# Tuning a nanobody against a ribosomal protein

The starting design is a 119-residue nanobody that lies across the strands and loops of its target, a sigma 54 modulation/S30EA-like ribosomal protein from Pseudomonadota. All structures here are predicted, and every binding outcome is computed from them rather than measured.

Target sequence: MRIKISTDNSMDGSEGLANAIRDLVQNELTNLEDHISSIEVHLSNPVGGTKGETEKHCMLEARLKGQKPTVVTHTALTAEQAAKGAASKMKSSLGSILGKQGDDHQSIRGDLEG

Starting nanobody: QVQLVESGGGLVQPGGSLRLSCAASGSTSGIMVMGWYRQAPGEQRESVASMETDGDIIYADSVKGRFTISRDNAKNTVALQMNSLKPEDTAVYYCHATAAYRGRFIHYWGQGTQVTVSS

Folding the sequences together gives this model.
Amino acid sequence: MRIKISTDNSMDGSEGLANAIRDLVQNELTNLEDHISSIEVHLSNPVGGTKGETEKHCMLEARLKGQKPTVVTHTALTAEQAAKGAASKMKSSLGSILGKQGDDHQSIRGDLEG
Amino acid sequence: QVQLVESGGGLVQPGGSLRLSCAASGSTSGIMVMGWYRQAPGEQRESVASMETDGDIIYADSVKGRFTISRDNAKNTVALQMNSLKPEDTAVYYCHATAAYRGRFIHYWGQGTQVTVSS
Repeated sequence: MRIKISTDNSMDGSEGLANAIRDLVQNELTNLEDHISSIEVHLSNPVGGTKGETEKHCMLEARLKGQKPTVVTHTALTAEQAAKGAASKMKSSLGSILGKQGDDHQSIRGDLEG
Repeated sequence: QVQLVESGGGLVQPGGSLRLSCAASGSTSGIMVMGWYRQAPGEQRESVASMETDGDIIYADSVKGRFTISRDNAKNTVALQMNSLKPEDTAVYYCHATAAYRGRFIHYWGQGTQVTVSS
């Protein structure tokens, strides 16, 4: 599972933060890892200041193998919390998608059909 | 382009209440979050409360239990009910919205409405 981290404002873009975010996202989505081809994580701070009480926004874009990307967003007071919340939303969204496909896939192997 | 228009500011005594409202117009389909920031004189702008389009809410610790954010998605409005106001809440309050488009964020701000809590 490949995870790309990017920031589009004056947020801390250090390797330490990127690695922490990557670990949080990977841990949350580990049960879906075999189904995911790529993940992009985008982080922003709308104010750009150094105060710790400013919101951080996270957008996750994940691609299931052979499918259109799924996008979720989450807001929190730290970048790590924003990324973890977005990953949790992504886990739920992808789990629902895969649950439906799993039912369809197995109903025939039978075979399928197509 | 998104335009944000705030209303509802004013002068109130400590312990009083105010309700702020903000309406978004223009190209609103990409908005992921709407909410409120505030800025007191000589200070940096800080988060107050926000609500994502899926209903998730975040509050600054200083306002939890006193402020309540609500949103009407059909009218693209967000409101802030401010109860038990303190002099420390005196600030210009700004409506904020963030739109998310393919790995990009765009931040929109209203012109601000003054809230003054004073005896």

Numbering runs sequentially along each chain, without an antibody scheme. The binder's CDR3 loop rests on the target around S44, P46, H57 and M59, while CDR1 reaches H57 and T73. CDR2 covers target residues H74 to L77 and also meets E55 and K89. The framework leans on the target loop from P46 to E55.

## G to R at position 103

Should G to R at position 103 go into the next round? It is optional, as predicted binding seems unaffected.

This CDR3 glycine only grazes the target's H42 and M59. Arginine forms a salt bridge with target E40 but also approaches the positive K4, so attraction and repulsion may cancel. The starting design remains the running best.

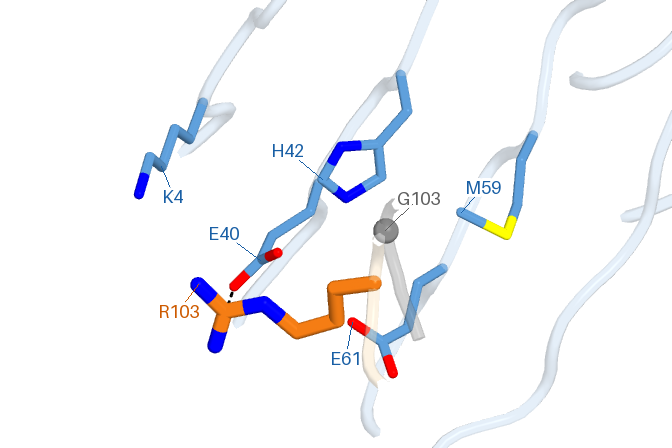
G to R at position 103, with the old residue gray, the new one orange and target K4, E40, H42, M59 and E61 blue. Only one of the repeated predictions is pictured each time, with dashes for its possible hydrogen bonds; the text follows the consensus of the predictions, so the two can differ.

## A to N at position 100

Does A to N at position 100 push affinity up or down? Down, according to the prediction.

The CDR3 alanine lightly touches target M59 and T73, and the asparagine variant cannot be placed reliably. A polar amide may be a poor neighbour for that greasy methionine, and the substitution is dropped.

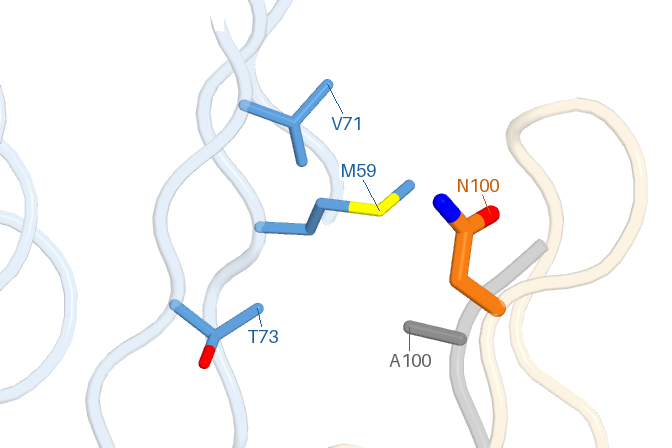
A to N at position 100, beside target M59, V71 and T73.

## S to M at position 50

How does S to M at position 50 affect recognition of the target? Predicted recognition suffers.

In CDR2, serine hydrogen-bonds to target E55. The methionine variant has no dependable pose, plausibly because the side chain needs more room and lacks the hydroxyl. Serine stays.

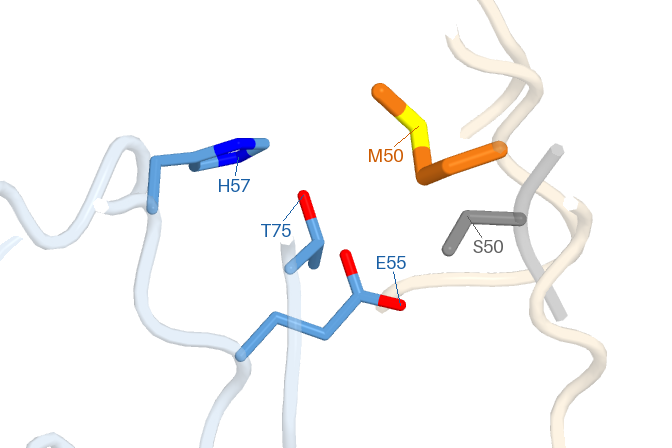
S to M at position 50, with target E55, H57 and T75.

## I to W at position 58

Does the nanobody bind better with I to W at position 58? No, it is predicted to bind far worse.

This CDR2 isoleucine sits against target T75, A76 and L77. With tryptophan, the arrangement of the complex becomes uncertain, suggesting that the double ring is too bulky for the patch. Isoleucine is kept.

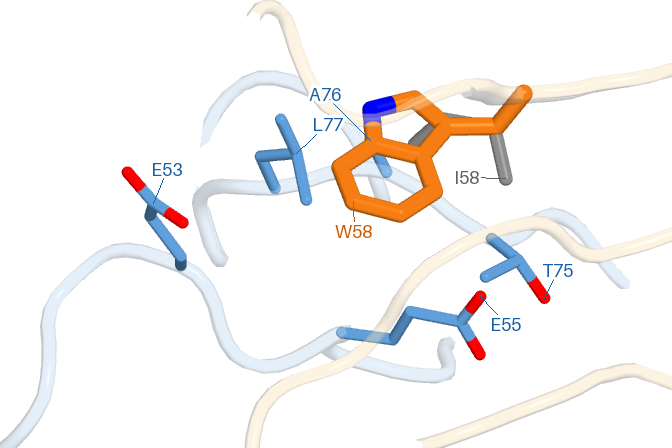
I to W at position 58, laid onto the earlier pose near target T75, A76 and L77.

## D to S at position 54

Is D to S at position 54 worth taking forward? It is optional, with little change in expected binding.

The CDR2 aspartate's salt bridge to target K89 gives way to a faint contact, while binder S47 gains a backbone hydrogen bond with target E53. The binder's E52 and D56 also pair with that lysine, which may cushion the loss. The running best is unchanged.

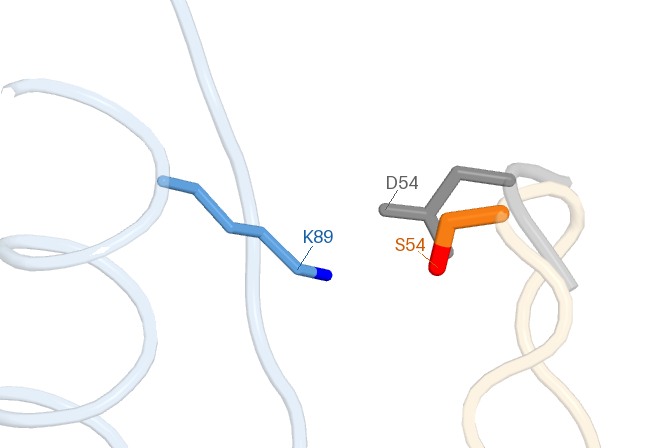
D to S at position 54, next to target K89.

## V to R at position 33, S to Y at 50, E to Q at 52

Which way does affinity move with V to R at position 33, S to Y at 50 and E to Q at 52? Sharply down, in the prediction.

Beforehand, V33 in CDR1 brushes target H57 and T75. In CDR2, S50 bonds to target E55, and E52 engages target H74, T75 and K89. The variant has no convincing placement and is discarded. Added bulk and a lost negative charge could both matter.

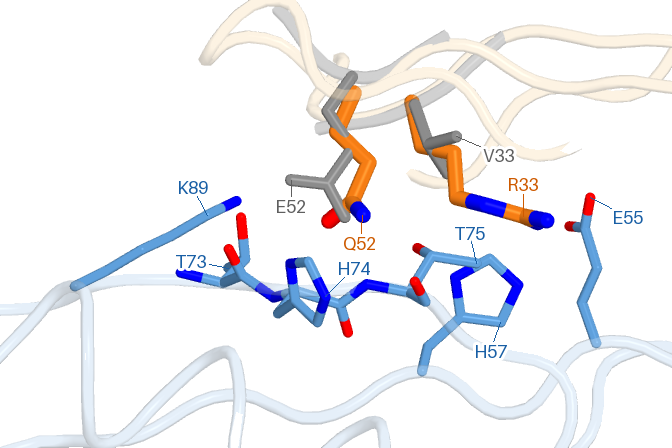
E to Q at position 52 and V to R at 33, laid onto the earlier pose by target H57, H74, T75 and K89.

## H to Y at position 107

What does H to Y at position 107 do to recognition? Modelled recognition looks essentially the same.

The CDR3 histidine hydrogen-bonds to target S44 and rests against P46. Tyrosine does both jobs, which may explain the tie, and its extra contact with target N45 brings no clear benefit. It is not adopted.

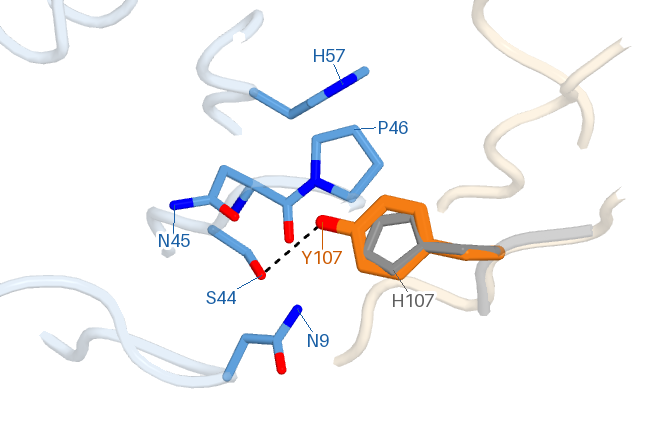
H to Y at position 107, with target S44, N45 and P46.

## H to F at position 107

Is binding better with H to F at position 107? Yes, it is predicted to be better, and this variant becomes the running best.

Phenylalanine gives up the hydrogen bond to target S44 and lies against N45 as well as P46. In the binder's framework, Y37 gains contact with target T54 and a hydrogen bond to the E55 backbone, while binder S47 bonds backbone to backbone with target E53. A nonpolar ring may let this whole loop settle more snugly.

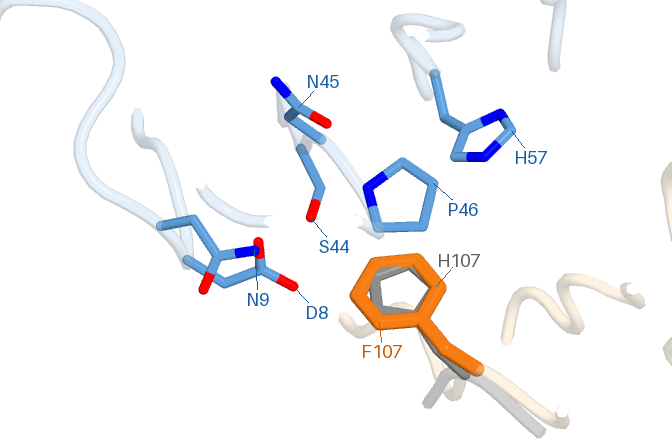
H to F at position 107, with target S44, N45, P46 and H57.

## T to V at position 98

Should T to V at position 98 join the design? It is optional, since computed binding hardly moves.

The CDR3 threonine both touches and hydrogen-bonds to target H57. Valine has nearly the same shape and keeps only the packing, so the bond appears dispensable. The running best stands.

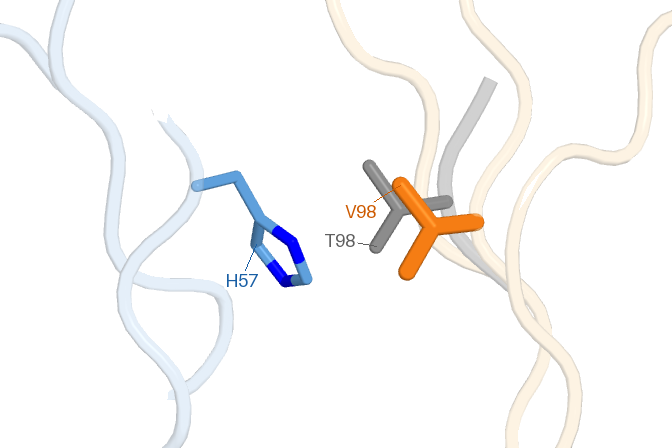
T to V at position 98, beside target H57.

## T to V at position 98, A to I at 100, G to R at 103

Do T to V at position 98, A to I at 100 and G to R at 103 raise or lower affinity? They raise predicted affinity, and all three enter the running best.

Within CDR3, valine again keeps contact with target H57 without the hydrogen bond. Isoleucine presses against target M59, which alanine hardly reaches, and arginine replaces glycine's glancing contacts with salt bridges to target E40 and E61.

Better hydrophobic contact and charge pairing are both plausible causes. The valine and arginine each made little difference alone, but isoleucine is not tested separately, so the gain belongs to the combination.

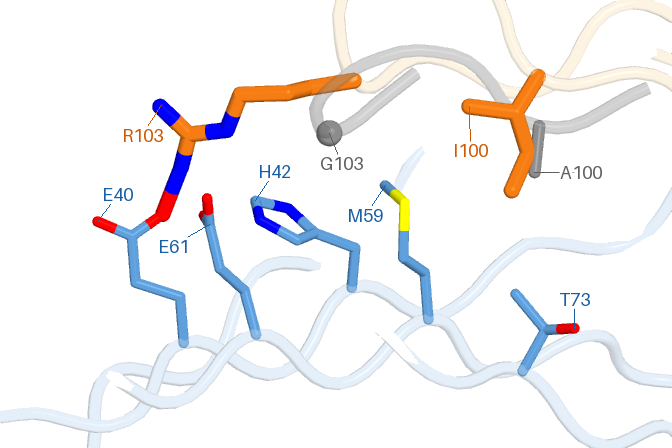
G to R at position 103 and A to I at 100, with target E40, M59, E61 and T73.

## S to K at position 50, R to N at 104, F to Y at 105

How does recognition respond to S to K at position 50, R to N at 104 and F to Y at 105? It is predicted to suffer badly.

In the running best, binder S50 bonds to target E55. In CDR3, R104 skims target M59, and F105 nestles among target H42, S44, H57, C58 and M59. No trustworthy pose emerges, and the set is rejected. Crowding by lysine or a buried tyrosine hydroxyl might contribute, but their effects cannot be separated.

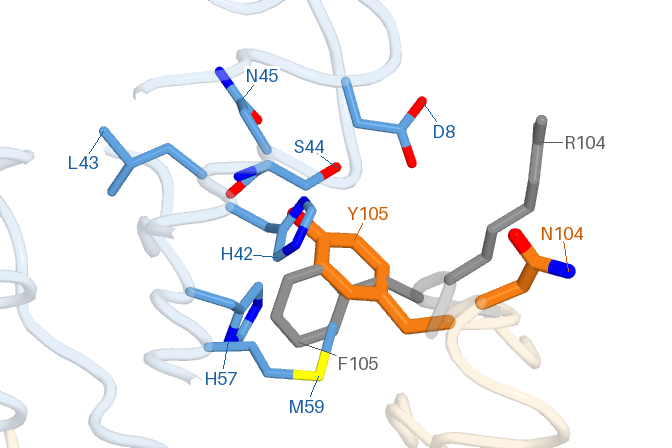
F to Y at position 105 and R to N at 104, laid onto the earlier pose near target H42, S44, H57 and M59.

## S to D at position 50, E to D at 52, I to L at 58

Does binding improve with S to D at position 50, E to D at 52 and I to L at 58? No, it is expected to be far worse.

The original CDR2 residues hold target E55, K89 and the stretch from H74 to L77, whereas the variant's placement is unresolved. Aspartate at binder position 50 may repel target E55, and the other two substitutions alter reach and shape. None is kept.

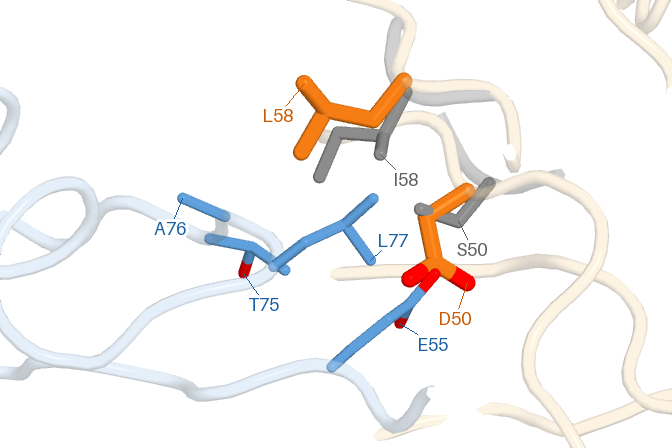
I to L at position 58 and S to D at 50, laid onto the earlier pose by target E55, T75, A76 and L77.

## M to D at position 32

Does M to D at position 32 belong in the next round? Yes, it seems to boost predicted binding, giving a new running best.

In CDR1, methionine's packing against target T73 becomes a hydrogen bond from aspartate. The threonine's hydroxyl is a natural partner for a carboxylate, which may outweigh the contact lost between binder S47 and target T54.

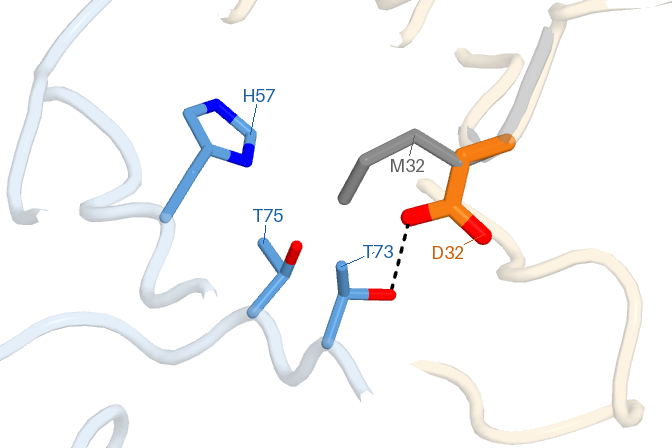
M to D at position 32, with target H57, T73 and T75.

## S to R at position 50

Does S to R at position 50 send affinity up or down? Predicted affinity falls steeply.

Arginine might look like a good partner for target E55, yet replacing the hydrogen-bonding serine leaves no reliable pose. Space probably matters more here than opposite charge, and serine remains.

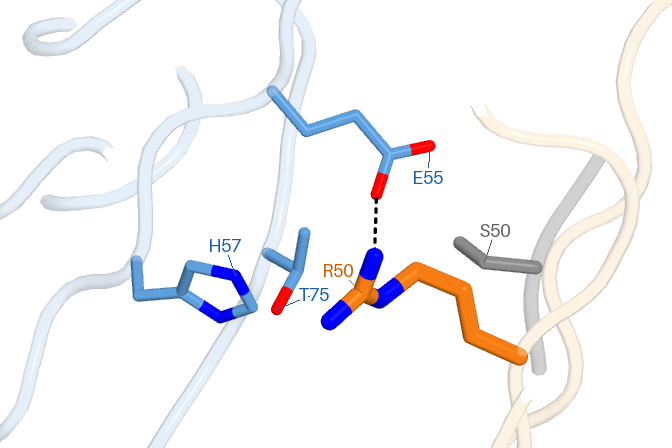
S to R at position 50, near target E55, H57 and T75.

## V to T at position 33

What is the effect of V to T at position 33 on recognition? Modelled recognition suffers, so valine stays.

The CDR1 valine only skirts target E55, H57 and T75, while threonine sits more firmly against H57. Binder E52 also trades a hydrogen bond to target H74 for one to T75. These contacts do not clearly explain the decline.

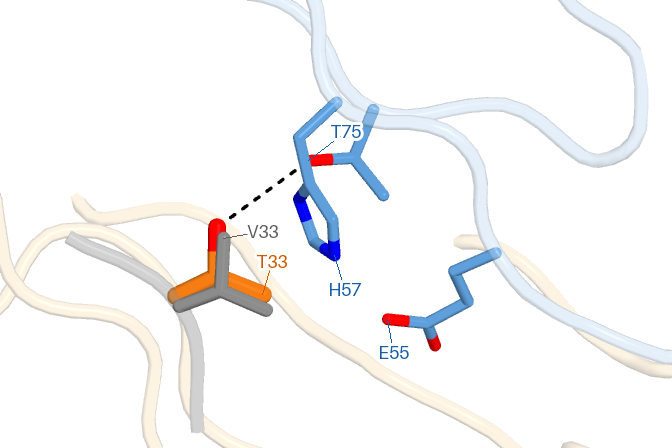
V to T at position 33, with target E55, H57 and T75.

## S to D at position 50

Does the nanobody bind better with S to D at position 50 alone? No, predicted binding is far worse.

Aspartate puts a negative charge where serine hydrogen-bonds to the negative E55 of the target. The variant cannot be positioned with confidence, so repulsion is a likely but unconfirmed cause. It is set aside.

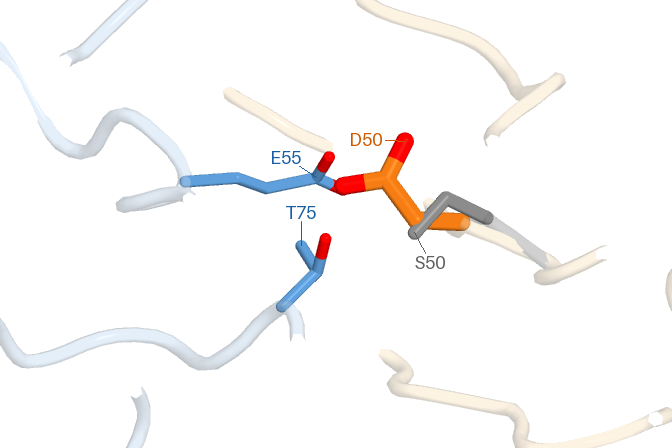
S to D at position 50, laid onto the earlier pose beside target E55 and T75.

## F to L at position 107

Should F to L at position 107 be carried forward? It is optional, as predicted binding is about level.

Phenylalanine now contacts target N45, P46 and H57, and leucine keeps only P46. Binder H96 swaps its contact with target P46 for a hydrogen bond to E55, and binder R103 gains contact with target M59. These shifts may compensate for the smaller side chain. The running best keeps phenylalanine.

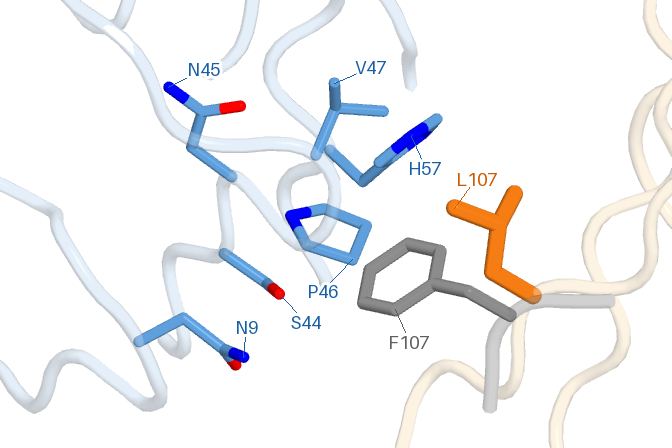
F to L at position 107, with target N45, P46 and H57.

## F to H at position 107

Does F to H at position 107 move affinity up or down? Far down, by the prediction, so phenylalanine stays.

The packing against target N45, P46 and H57 gives way to an uncertain pose, consistent with a preference for a nonpolar side chain. Yet the starting design accommodates histidine, so the penalty probably depends on the substitutions made since.

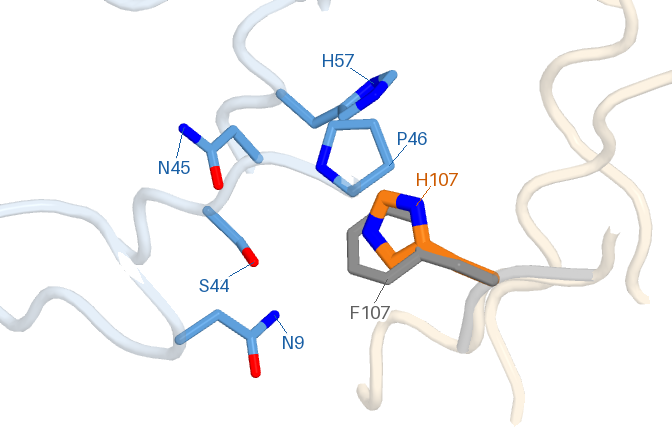
F to H at position 107, laid onto the earlier pose near target S44, N45, P46 and H57.

## The final design

The best design carries M to D at position 32, T to V at 98, A to I at 100, G to R at 103 and H to F at 107. It is predicted to bind far better than the start, with moderate confidence in the modelled interface.

Final nanobody: QVQLVESGGGLVQPGGSLRLSCAASGSTSGIDVMGWYRQAPGEQRESVASMETDGDIIYADSVKGRFTISRDNAKNTVALQMNSLKPEDTAVYYCHAVAIYRRRFIFYWGQGTQVTVSS

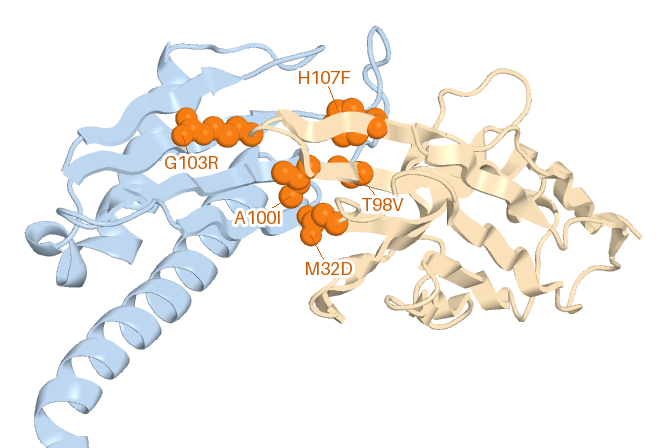
The final complex, with the target pale blue, the binder pale orange and side chains that differ from the start as orange spheres.

## What this target wants from a binder

In CDR3, the predictions favor nonpolar packing: binder V98, I100 and F105 over target H57 and M59, and phenylalanine or leucine at binder position 107 against target P46. Binder R103 adds a positive charge facing target E40 and E61, though its benefit appears only in combination.

Elsewhere they favor well-matched polar partners. These are aspartate at binder position 32 for target T73, a small serine at position 50 for target E55, and acidic CDR2 residues around target K89, where binder D54 seems dispensable. Binder I58 covers target T75 to L77, while framework Y37, S47 and W109 hold the target's loop.

The predictions argue most consistently against larger or charged residues at binder position 50. They also disfavor tryptophan at 58, threonine at 33, asparagine at 100 and a return to histidine at 107.